# Fitting an antibody to a Lactococcus methyltransferase

This site poses a problem of mixed chemistry: acidic side chains, which are costly to take out of water, lie right beside exposed aromatic rings and methionines. The target is 3-demethylubiquinone-9 3-methyltransferase from Lactococcus, possibly just one domain of it, and the binder is an antibody Fv. All structures and binding effects here are computed estimates, untested by experiment.

Target sequence: MSILLDLNSEDKEAMAEAQEFWNHLSDSGKVTINMPFEEQFWGGAMGDFTDKYGVRWMLHAQPYSKLGEM

Starting Fv: VH: EVQLQQSGAELVKPGASVKLSCTASGFTSTSGSVHWVKQRPEQGLEWIGRISLSSGDTKYDPKFQGKATITADTSSNSAYLQLSSLTSEDTAVYYCSRPNKETGREYWGQGTLVTVSA VL: DIQMTQSPSSLSASLGGKVTITCKASQDIMGFLAWYQHKPGKGPRLLIHYGSRLQPGIPSRFSGSGSGRDYSFSISNLEPEDIATYYCLQYWNGMTFGGGTKLEIK

Numbering runs sequentially along each chain, and binder residues are marked VH or VL. Each mutant is made from, and compared with, the best design so far, called the incumbent.

## CDR-L3 beside the target's R56

Is the binder predicted to be weaker or stronger with VL N93F?

Weaker. The asparagine only grazes the target's R56, whereas the phenylalanine rests against it. Across the interface, the hydrogen bond from the VH G32 backbone to the target's E38 gives way to one from VH S33. The added ring contact brings no net benefit, and the contacts do not show why.

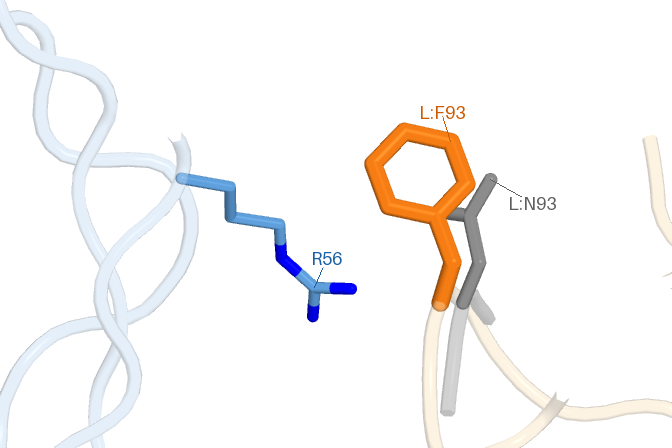
VL N93F beside the target's R56, with the old side chain gray, the new one orange and target residues blue. Each close-up shows one of several predicted models, with close polar atoms joined by dashes; only those that persist from model to model count as bonds in the text.

## VH along the acidic strand

What does VH S31R do to the binder's predicted affinity?

It lowers it. This CDR-H1 serine sits against the target's E38 and hydrogen-bonds to E39. Arginine seems a natural partner for glutamates, but it forms no salt bridge with either, instead lying along E39 and bonding to the target's F37 backbone. VH S29 picks up a bond to E39 and VL R53 a salt bridge to the target's D6, while VH G32 again cedes E38 to VH S33.

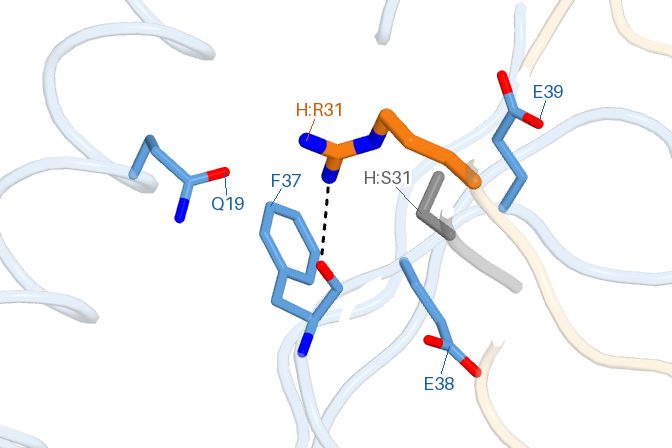
VH S31R with the target's Q19, F37, E38 and E39.

Does VH S31K improve or worsen modelled binding?

It worsens it. The serine's bond to the target's E39 is given up for a long, flexible cation, and the mutant has no reliable pose from which to read contacts. Positive charge alone appears to be no substitute for a short hydroxyl side chain here.

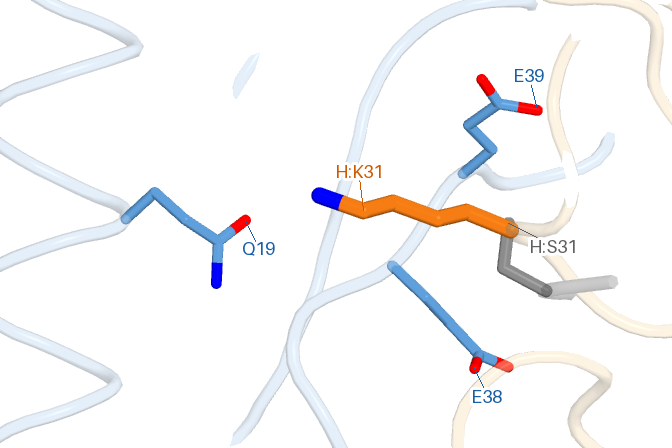
VH S31K with the target's Q19, E38 and E39.

With VH P99Y, is predicted binding weaker or stronger?

Neither. The CDR-H3 proline touches the target's E39 and Q40, while tyrosine stretches along Q40, F41, W42 and G43. VH K101 gains a salt bridge to E39, VL Y36 meets F41 and VH S33 bonds to E38, but VH S31 and G32 lose their bonds to the glutamates. Gains and losses may cancel, and the incumbent stays.

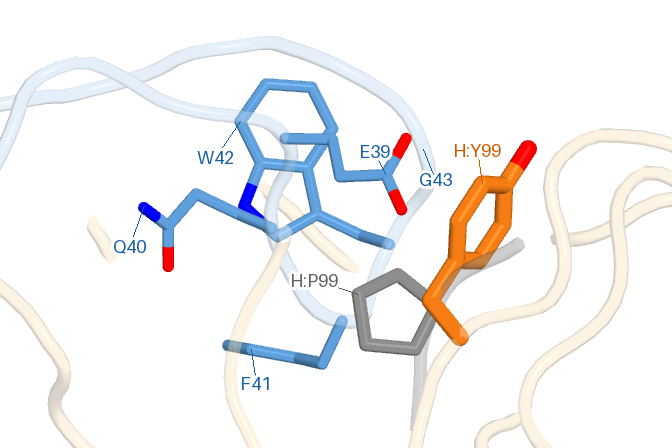
VH P99Y with the target's E39, Q40, F41, W42 and G43.

What effect is VH S31V expected to have on affinity?

It lowers it. Valine still touches the target's E39 but cannot hydrogen-bond to it, and the contact with E38 goes, as does the VH G32 bond. Since even a compact replacement fares worse, the serine's hydroxyl probably matters as well as its size.

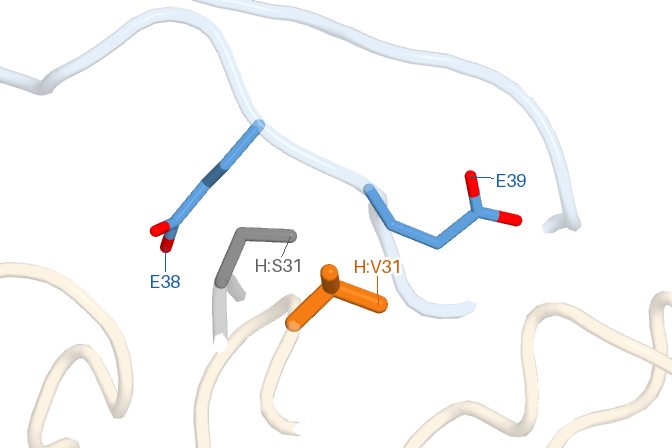
VH S31V with the target's E38 and E39.

## VL over the aromatic loop and neighboring strands

Is VL H49I predicted to improve or worsen binding?

To worsen it. This framework histidine lies against the target's W42, and isoleucine reaches both W42 and F41. The bond to the target's E38 also shifts from VH G32 to VH S33. A flat, polar ring may suit the tryptophan better than a branched hydrocarbon does.

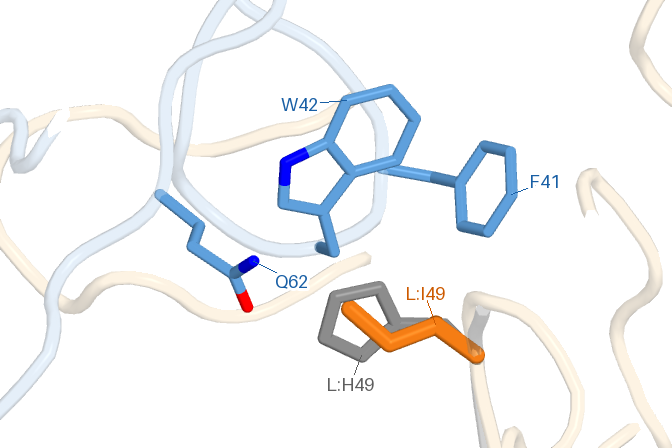
VL H49I with the target's F41, W42 and Q62.

Weaker or stronger in the model: the binder with VL Y91M?

Much weaker. The CDR-L3 tyrosine nestles among the target's F41, W42 and M46, and with methionine the complex cannot be placed with any certainty. A broad, rigid ring probably supports this hydrophobic cluster in a way that a flexible chain cannot.

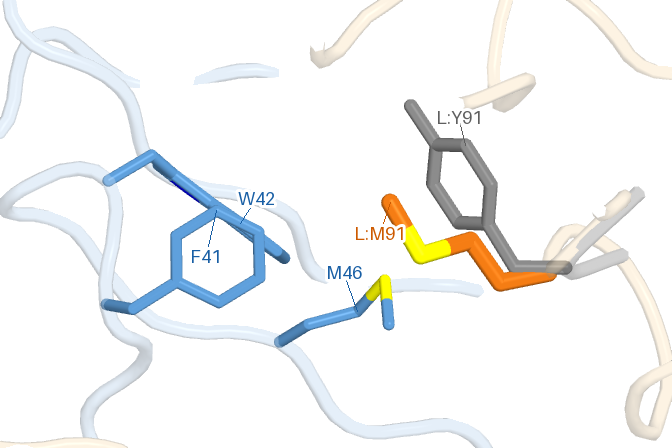
VL Y91M with the target's F41, W42 and M46.

What does VL W92F do to computed affinity?

It raises it, and this mutant becomes the incumbent. The CDR-L3 tryptophan contacts the target's S2, R56 and M58. Phenylalanine keeps S2, M58 and the backbone hydrogen bond to R56, but no longer leans on R56, and VH S52 loses its bond to the target's E38. The smaller ring may fit more comfortably, though the contacts alone do not explain the gain.

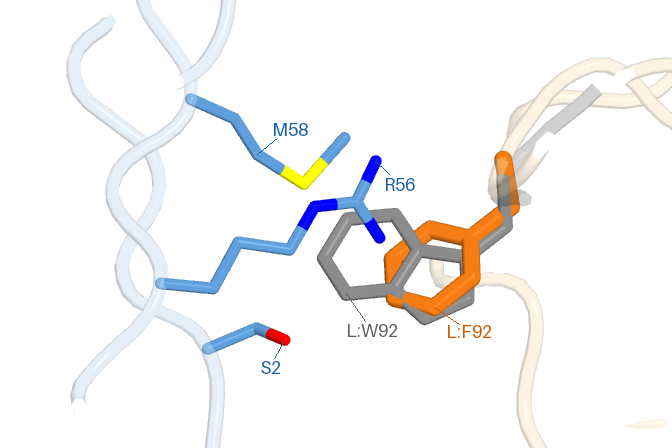
VL W92F with the target's S2, R56 and M58.

## The target's stretch from E38 to G43

Does the model have VH S31Y improving or worsening binding?

Worsening it, by a wide margin. No dependable pose emerges to replace the serine's contacts with the target's E38 and E39. Tyrosine has a hydroxyl too, but carries it at the far end of a bulky ring. Together with arginine, lysine and valine, it suggests that this position needs a hydrogen-bond donor close to the backbone.

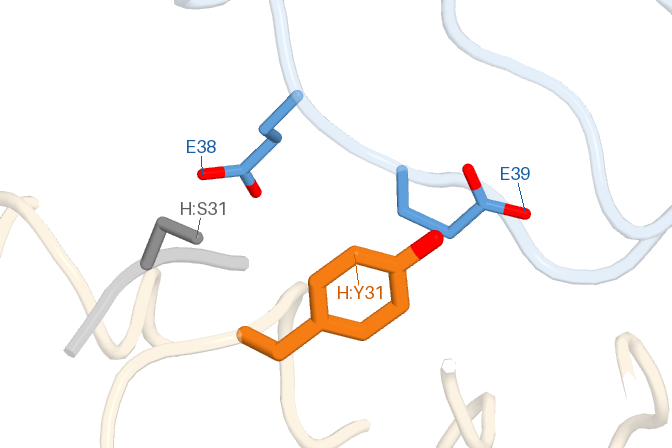
VH S31Y with the target's E38 and E39.

Is the binder expected to be weaker or stronger with VL Q55K?

Stronger. The CDR-L2 glutamine only brushes the target's F41 and W42, whereas lysine hydrogen-bonds to the W42 backbone. Its longer reach plausibly brings a donor to a carbonyl on this loop. The incumbent now carries VL Q55K/W92F.

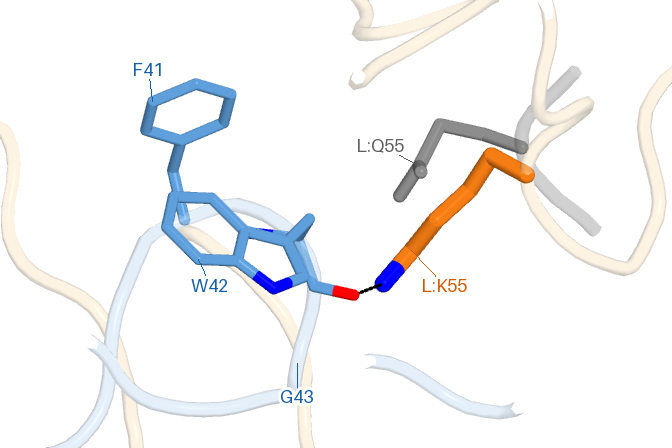
VL Q55K with the target's F41, W42 and G43.

How does VH P99D change predicted affinity?

It lowers it sharply. In place of proline's neutral contact with the target's E39 and Q40, aspartate touches E39 and F41 and sets a negative charge close to E39. VH S31 and G32 lose their hold on the glutamates, despite new contacts from VL Y36 and L89 to F41. Uncharged tyrosine is tolerated here with the same hydrogen bonds lost, so repulsion is the likely cause.

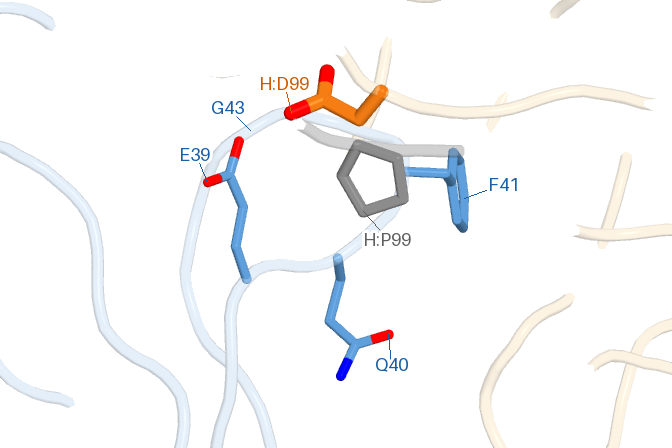
VH P99D with the target's E39, Q40, F41 and G43.

## CDR-L2 against the target's H60 and Q62

Does VL Y50T improve or worsen computed binding?

It worsens it greatly. The tyrosine covers the target's H60 and Q62, while the short threonine scarcely reaches H60. VL R53 gains a bond to Q62, but VL K55 loses its bond to the target's W42, and VH S31 and G32 slip from E38. Removing the ring seems to unsettle more than its own neighborhood.

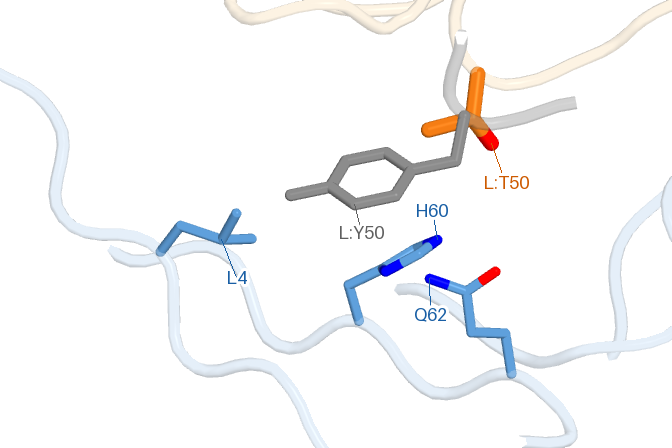
VL Y50T with the target's L4, H60 and Q62.

Does VL Y50F make the modelled complex weaker or stronger?

Far weaker. Only the hydroxyl is removed, yet the ring leaves the target's H60 and Q62 and makes just a glancing contact with L4. VL R53 also parts from Q62. Threonine offers a hydroxyl and phenylalanine a ring, so the position seems to need both, although no hydrogen bond from the tyrosine is identified.

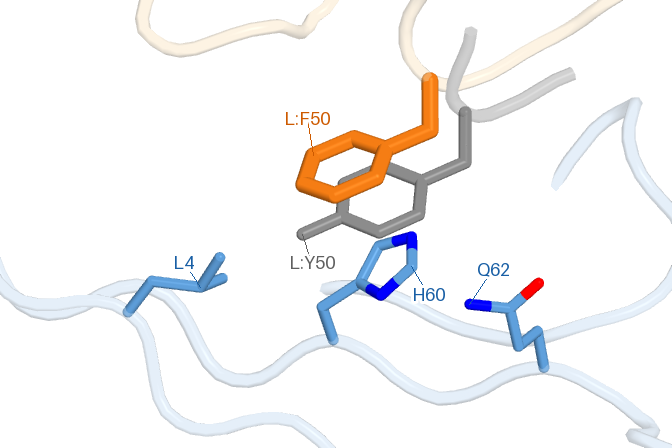
VL Y50F with the target's L4, H60 and Q62.

## Polar contacts around the site

What is VH K101N predicted to do to affinity?

Lower it. The CDR-H3 lysine lies against the target's E39, and asparagine keeps that contact and adds a backbone hydrogen bond. However, VH S31 and G32 let go of the target's E38, and VL R53 of Q62. Losing a positive charge near the acidic strand may also cost something, even without a direct salt bridge.

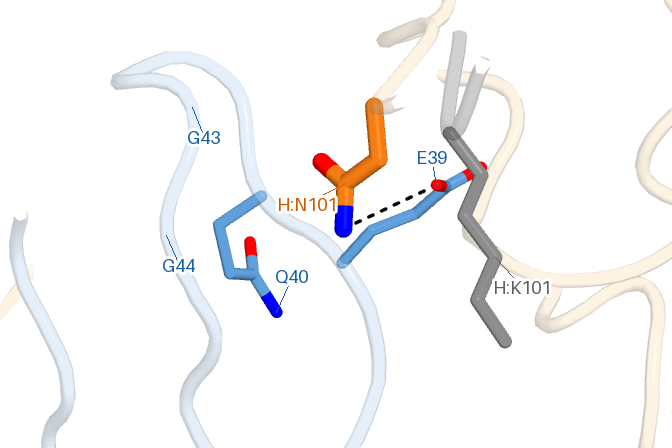
VH K101N with the target's E39, Q40, G43 and G44.

Is VL R53K expected to improve or worsen binding?

To improve it, so the edit joins VL Q55K/W92F in the incumbent. The CDR-L2 arginine touches the target's Q62 and L67 and hydrogen-bonds to the P63 backbone. Lysine retains the charge but only the Q62 contact. The benefit is not evident from the contacts, which actually shrink.

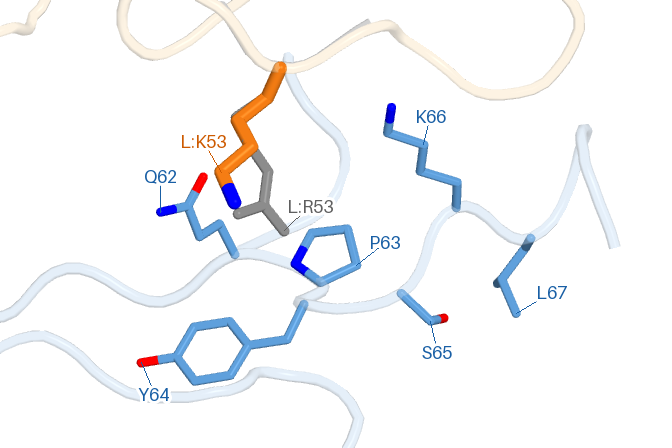
VL R53K with the target's Q62, P63, Y64, S65, K66 and L67.

Weaker or stronger, by prediction: the binder with VH S52H?

Weaker. In the incumbent, this CDR-H2 serine only skims the target's P36 and E38. Histidine finds no lasting contact, and VH R50 loses its bond to the target's N34 backbone. The larger side chain may harm the fit by disturbing that neighbor.

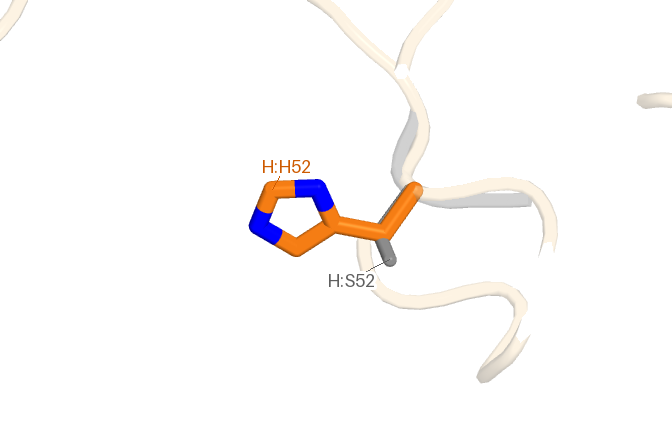
VH S52H, with the old binder laid onto the new pose and no target residue close enough to be drawn.

## What the target asks of a binder

The best design carries VL R53K/Q55K/W92F. It is predicted to bind far better than the starting Fv, and its interface is modelled with confidence.

Final Fv: VH: EVQLQQSGAELVKPGASVKLSCTASGFTSTSGSVHWVKQRPEQGLEWIGRISLSSGDTKYDPKFQGKATITADTSSNSAYLQLSSLTSEDTAVYYCSRPNKETGREYWGQGTLVTVSA VL: DIQMTQSPSSLSASLGGKVTITCKASQDIMGFLAWYQHKPGKGPRLLIHYGSKLKPGIPSRFSGSGSGRDYSFSISNLEPEDIATYYCLQYFNGMTFGGGTKLEIK

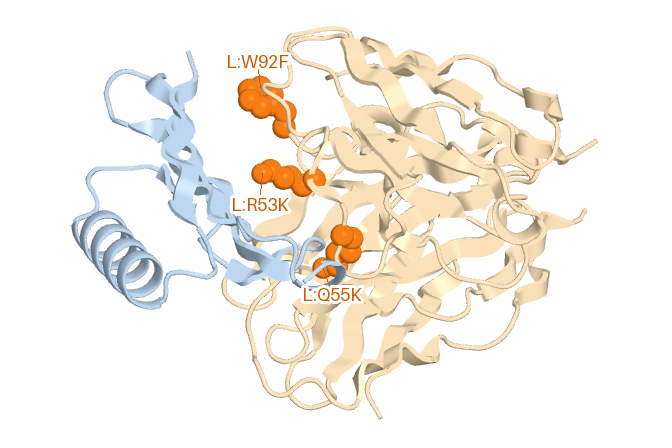
The final complex, with the target pale blue, the binder pale orange and the side chains that differ from the start as orange spheres.

The predictions favor rings over the target's hydrophobic face: VL Y91 among F41, W42 and M46, VL H49 against W42, and VL Y50, with its hydroxyl, over H60 and Q62. VL F32, never varied, covers the target's L4, M46, M58 and H60. Phenylalanine is preferred to tryptophan at VL 92, and lysine is favored both at VL 55, for the target's W42 backbone, and at VL 53, beside Q62.

Along the target's E38 and E39, the predictions favor small polar residues, with serines at VH 31 and 52 and hydrogen bonds from VH S31, G32 and S54. Lysine is preferred at VH 101, and VH 99 accepts proline or tyrosine. They argue against an acid at VH 99, bulk at VH 31 or 52, phenylalanine at VL 93, and giving up the rings at VL 49, 50 or 91. On this surface, more contact does not reliably mean better predicted binding.